Researcher: A methionine in a loop of our target, the YlqD protein from Jeotgalibacillus, lies against both CDR2 and CDR3 of the starting nanobody.

The target is: MQVTQKVVVKEIMTNSSKKRLKDSLTQKSERAQKEIEQLIFQQKKLEKQFEQSSDAVKNRINQEINKRKQLMAQTEAQQKTIDEMPMGTEYTLRETDMLVELDQGSIWHPDQKPVIVLEDGMVKEIRQGW

The nanobody starts as: QVQLQESGGGLVQAGGSLRLTCALSERAFSVYNVGWFRQPPGKEREFVASLVLDLEMEHYTDSVKGRFTISRDNAENTLYLQMNSLKTEDTAVYYCAARRRGGVLDPSGYDYWGQGTQVTVSS

A model of the two together, with the target as the first chain:
């Protein structure tokens, strides 16, 4: 009988994987900046209204702007941390499923996840979760 | 304020295993890098393993790679070091440490330290 089990996929930091990770963070920061610009435009549009009818909406827009500013600051700190990481650092890429063959009498720990470690696409190491 | 307390040290024969535990008194995992350092007899404190929590990045010194595993329990704010296939050269006082940001290998950058727990590996 086959069942699925969660497995953690980790990647070893190389020059190539470091660049991919940093590029992903840069894209995340650039998206947040564009969204801030859109929110500021909405805020200015509301400020041109001569009626004081939307304080709750203005506060909501400010909260959304602040969330994106915090995300950008976090991304900047993360990029600095990545620059300081030595080669051979492992990081979590994703979780995925593996097939586990079970028979009567099998020992199975479904909550203890195996780990697959990749280096530039090659399976470098497999760690049993139990 | 962050306080750290190690436990789980002791005397073990070479080839044996130990699991060290570090209880953190405060929950700020997205801000802290955490790690294990050790001080062998008569030597300087040296890096063992680190975990950058918000990036889920871990790093090991070469001499322990494949034998030691750093991990944590998010619900209990607890850091672990699983030490397998222990060697006599692993004998040291083991410290857990935490820092807000920056590099993970340099002990001078860690802001909070535990008291240490002795690990002795006999041949």
């Amino acid at each position: 009988m086959q069942v699925t089990q969660k497995v953690v996929v980790k990647e070893i930091m190389t020059n190539s994987s470091k660049k991919r990770l940093k590029d992903s963070l840069t894209q995340k920061s650039e998206r947040a900046q564009k969204e801030i610009e859109q929110l500021i435009f909405q805020q200015k549009k509301l400020e041109k209204q001569f009626e004081q009818s939307s304080d709750a909406v203005k506060n909501r827009i400010n909260q959304e702007i602040n969330k994106r500013k915090q995300l950008m600051a976090q991304t900047e700190a993360q990029q600095k941390t990545i620059d300081e990481m030595p080669m051979g650092t492992e990081y979590t890429l994703r979780e995925t499923d593996m097939l586990v063959e079970l028979d009567q009498g099998s020992i199975w720990h479904p909550d203890q996840k195996p780990v697959i470690v990749l280096e530039d696409g090659m399976v470098k190491e497999i760690r049993q979760g139990w | 304020q962050v306080q750290l307390q190690e436990s789980g040290g002791g005397l073990v024969q070479a080839g044996g295993s130990l699991r060290l535990t570090c209880a953190l008194s405060e929950r700020a995992f997205s801000v802290y890098n955490v790690g294990w350092f050790r001080q062998p007899p008569g030597k300087e404190r040296e890096f063992v393993a680190s975990l950058v929590l918000d990036l889920e990045m871990e790093h090991y010194t070469d001499s322990v790679k494949g034998r030691f595993t750093i991990s944590r329990d998010n619900a209990e704010n607890t850091l672990y070091l699983q030490m397998n296939s222990l060697k006599t050269e692993d004998t040291a006082v083991y410290y857990c440490a935490a820092r807000r940001r920056g590099g993970v290998l340099d002990p001078s950058g860690y802001d909070y330290w535990g008291q240490g727990t002795q690990v002795t590996v006999s041949s």

How should I read the mutations?

Modeller: Numbering is sequential along each chain, not an antibody scheme. Every structure and effect on binding here comes from computation, not experiment. Each step is compared with the reference, the best design so far, and only improvements carry forward.

Researcher: What does M57Y+H59S do in CDR2?

Modeller: It is predicted to diminish binding. In the reference, M57 nestles among target M13, I82, M85, T89 and Y91, while H59 rests on P86 and hydrogen-bonds to T89. The variant has no reliable pose, and the two effects cannot be separated.

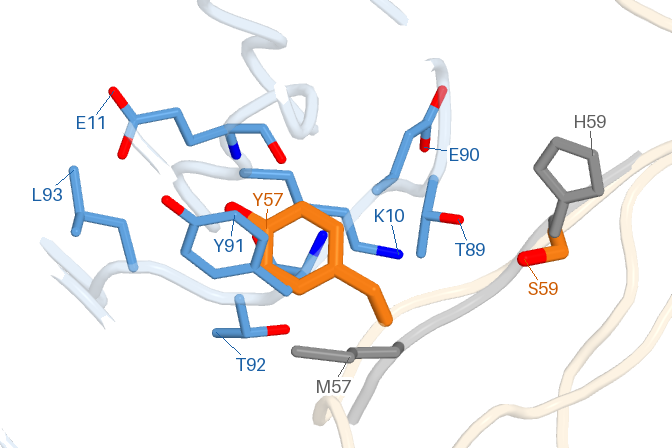
M57Y+H59S overlaid on the reference pose near target T89 and Y91, with old side chains gray, new ones orange and target residues blue. Here and below, any dashes link polar atoms that lie close in one sampled model; the text follows the consensus of the predictions, so the two can differ.

Researcher: And L55I+E58G, in the same loop?

Modeller: That gives a far poorer predicted binder, with no dependable placement. L55 normally lies against target helix residues Q78, T81 and I82. E58 forms a salt bridge with target K10 and pairs backbones with E90. Glycine forfeits the charge and may loosen the backbone, though isoleucine could also contribute.

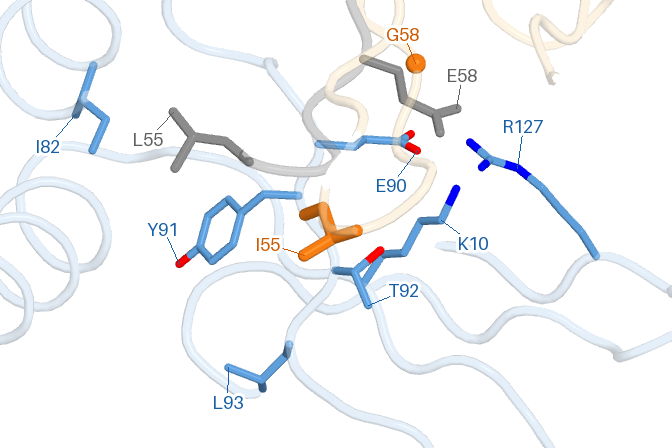
L55I+E58G laid onto the reference pose, with target K10, I82 and E90.

Researcher: What about V52I, also in CDR2?

Modeller: It is predicted to diminish binding sharply. V52 sits against target T81 and that loop methionine, M85. The variant's pose is uncertain, but there may be no room for another carbon.

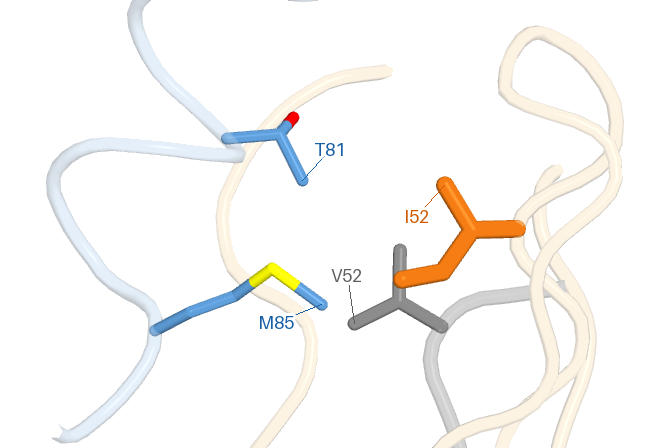
V52I beside target T81 and M85.

Researcher: How does L55F fare?

Modeller: It makes a poorer predicted binder, without a convincing pose. A rigid ring may fit the helix surface at target Q78 and I82 less well than leucine.

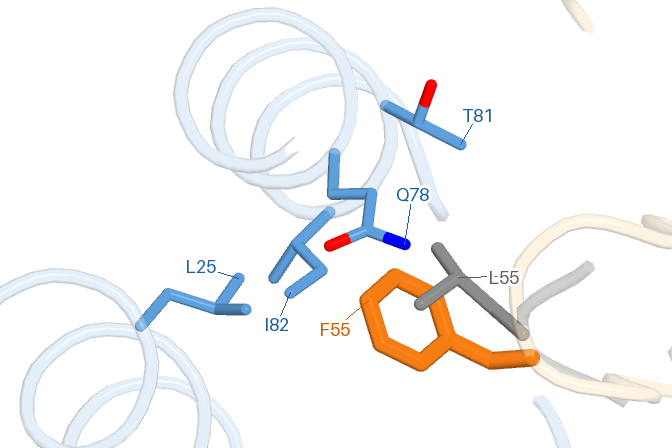
L55F with target Q78, T81 and I82.

Researcher: And E58N?

Modeller: This is predicted to diminish binding, and the complex is not confidently placed. Asparagine is shorter and neutral, so it cannot supply the salt bridge to target K10.

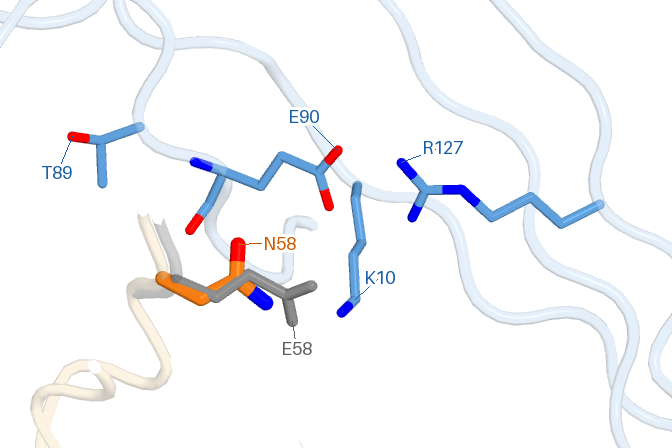
E58N near target K10 and E90.

Researcher: What happens with M57F+G102R, spanning CDR2 and CDR3?

Modeller: The pair is predicted to boost binding greatly and becomes the reference. F57 keeps methionine's partners and adds target L21 and T81, suggesting that the ring fills this largely hydrophobic pocket more completely. G102 only grazed target E84, whereas R102 forms a salt bridge with it, hydrogen-bonds to T81 and lies along K80. The gain comes despite binder E56 losing its hydrogen bonds to target T92. This step cannot apportion the credit.

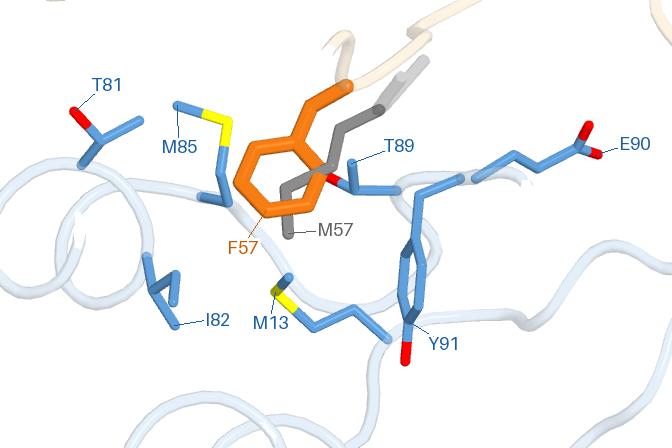
M57F among target M13, I82, M85 and Y91.

Researcher: What does L55M do on that background?

Modeller: It yields a better predicted binder and is carried forward. Both side chains touch target Q78 and I82, so the contacts don't explain the gain. Perhaps flexible, unbranched methionine settles more comfortably against the helix.

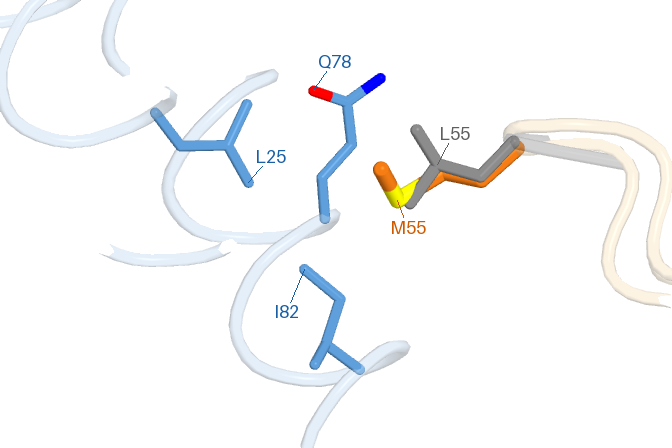
L55M beside target L25, Q78 and I82.

Researcher: And the CDR2 pair D54A+M55L?

Modeller: The result is a much poorer predicted binder with no trustworthy pose. Returning to leucine undoes the previous gain, and alanine cannot make D54's hydrogen bond to target Q78. Both probably matter, although D54A is not isolated.

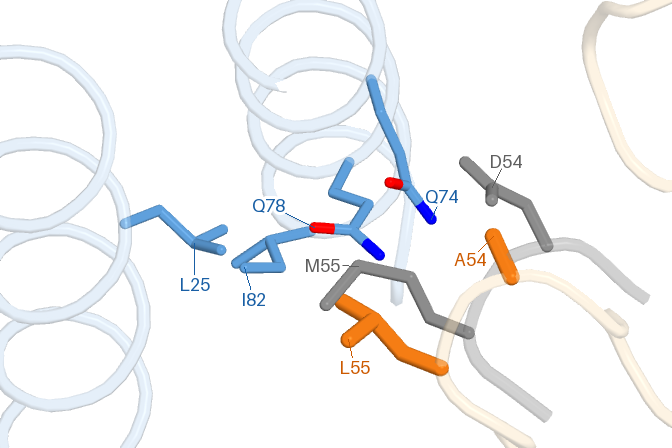
D54A+M55L near target Q78 and I82.

Researcher: What about M55E?

Modeller: It is predicted to diminish binding severely. No clear pose emerges, but replacing a nonpolar side chain with a charge beside target I82 plausibly costs solvation without offering a partner.

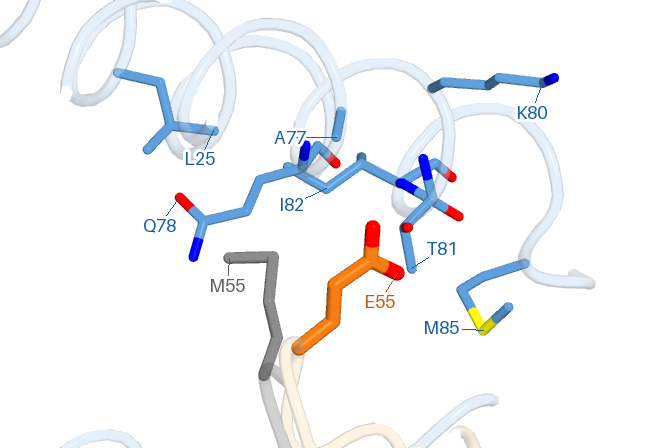
M55E superimposed on the reference pose near target Q78 and I82.

Researcher: In CDR3, how does R102S compare?

Modeller: It is a poorer predicted binder. Serine merely brushes target E84, losing the salt bridge and the hydrogen bond to T81. Arginine therefore appears useful in its own right, despite the nearby positive charge of target K80.

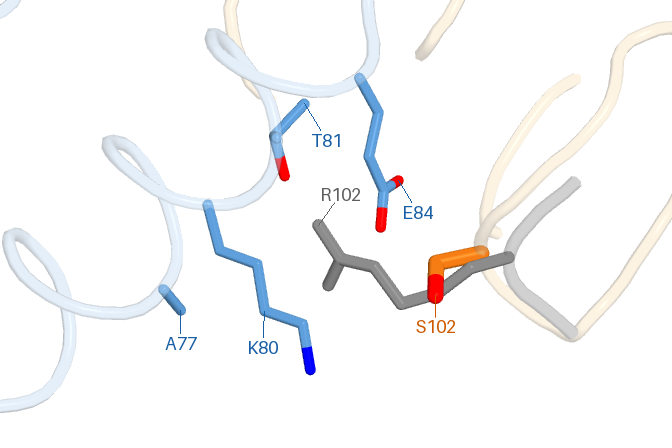
R102S facing target K80, T81 and E84.

Researcher: What of Y32F+H59F, in CDR1 and CDR2?

Modeller: Together they are predicted to diminish binding greatly, and the pose becomes unreliable. Y32 only skims target T81, E84 and M85, while H59 hydrogen-bonds to T89, which phenylalanine's ring cannot do. That lost bond is a plausible cause, but the missing tyrosine hydroxyl may matter too.

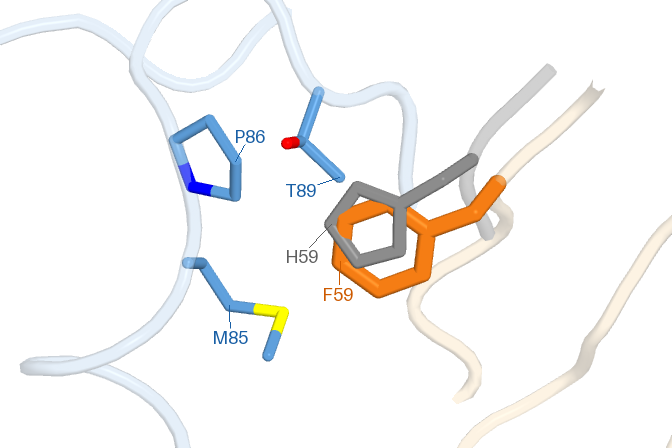
H59F beside target M85, P86 and T89.

Researcher: And Y32H+E58A?

Modeller: This is a far poorer predicted binder. H32 just grazes target T81. A58 keeps the backbone pairing with target E90 but loses the K10 salt bridge. Elsewhere, binder R102 loses its bridge to E84 and F57 leaves L21. New hydrogen bonds, including binder E56 to target T92, evidently don't compensate.

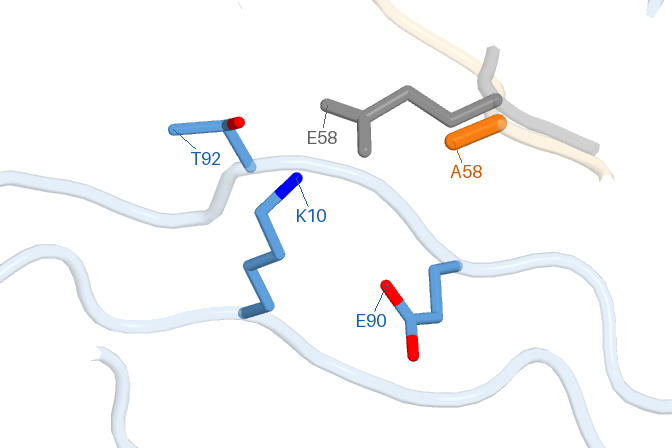
E58A with target K10, E90 and T92.

Researcher: What does F57H do?

Modeller: It is predicted to diminish binding steeply, leaving no confident placement. Histidine keeps a ring, but a smaller, polar one, which probably suits the pocket around target M13, I82 and M85 badly.

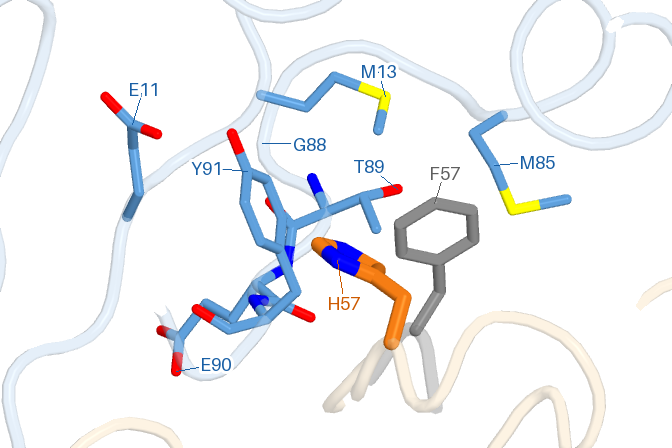
F57H laid onto the reference pose among target M13, M85 and Y91.

Researcher: How about Y32I+R102G?

Modeller: A much poorer predicted binder results. I32 makes no consistent target contact, and G102 gives up arginine's bonds to target T81 and E84. That agrees with R102S, though the larger drop may also involve position 32.

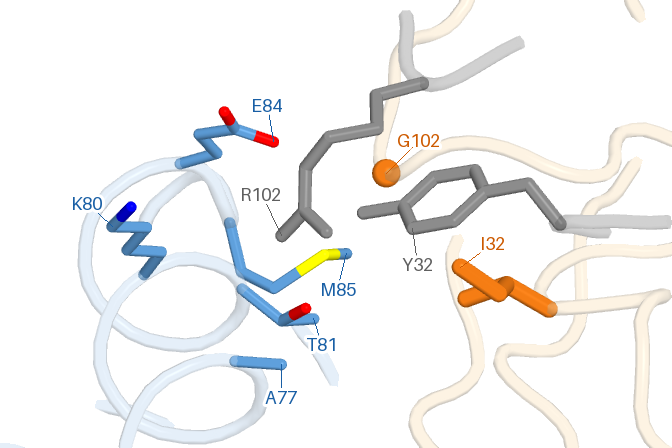
Y32I+R102G near target T81, E84 and M85.

Researcher: And E58S?

Modeller: On its own, it is predicted to diminish binding greatly. Serine keeps the backbone pairing with target E90 and adds a hydrogen bond to that backbone, but the K10 salt bridge is gone. New bonds from binder Y32 to target E84 and binder E56 to target T92 don't rescue it.

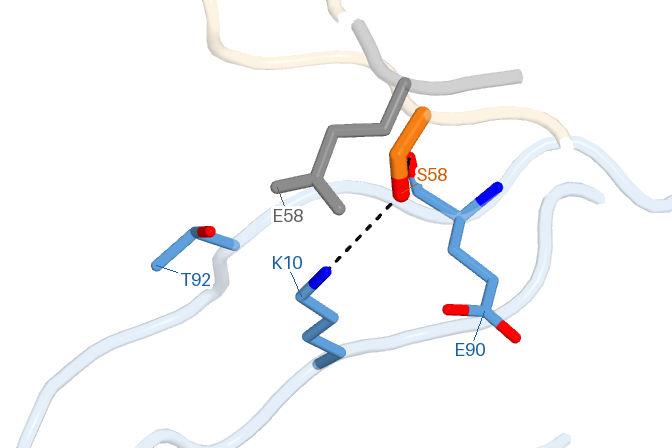
E58S near target K10, E90 and T92.

Researcher: What about E58I?

Modeller: It gives a poorer predicted binder. Isoleucine keeps both backbone pairing and side-chain packing with target E90, which may explain why it costs less than serine. It still lacks the K10 salt bridge, and binder R102 stops resting on target K80. Glutamate's attraction to K10 seems to outweigh its repulsion from E90.

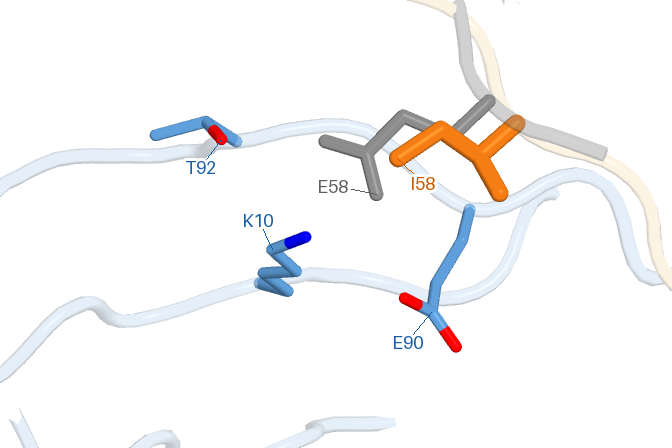
E58I alongside target K10 and E90.

Researcher: Which design comes out best overall?

Modeller: The one carrying L55M+M57F+G102R, a far better predicted binder than the start, with a moderately confident interface.

Its sequence is: QVQLQESGGGLVQAGGSLRLTCALSERAFSVYNVGWFRQPPGKEREFVASLVLDMEFEHYTDSVKGRFTISRDNAENTLYLQMNSLKTEDTAVYYCAARRRRGVLDPSGYDYWGQGTQVTVSS

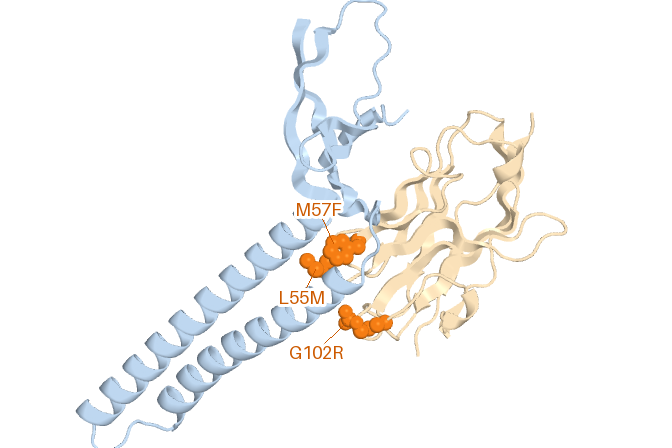
The final complex, target pale blue and binder pale orange, with side chains that differ from the start as orange spheres.

Researcher: So what does this target want from a binder?

Modeller: The predictions favor a hydrophobic CDR2 center flanked by salt bridges. Binder position 57 suits phenylalanine, reaching among target M13, L21, I82, M85 and Y91. Position 55 suits flexible methionine against Q78 and I82, and position 52 a compact valine against M85. Glutamate at 58 pairs with target K10, and arginine at 102 with target E84. Binder D54 and H59, which hydrogen-bond to target Q78 and T89, look worth keeping, as does Y32, though these change only in combinations.

The predictions disfavor extra bulk at 52, a ring or negative charge at 55, a polar ring at 57, and trading either salt bridge for a neutral side chain, even when new hydrogen bonds appear.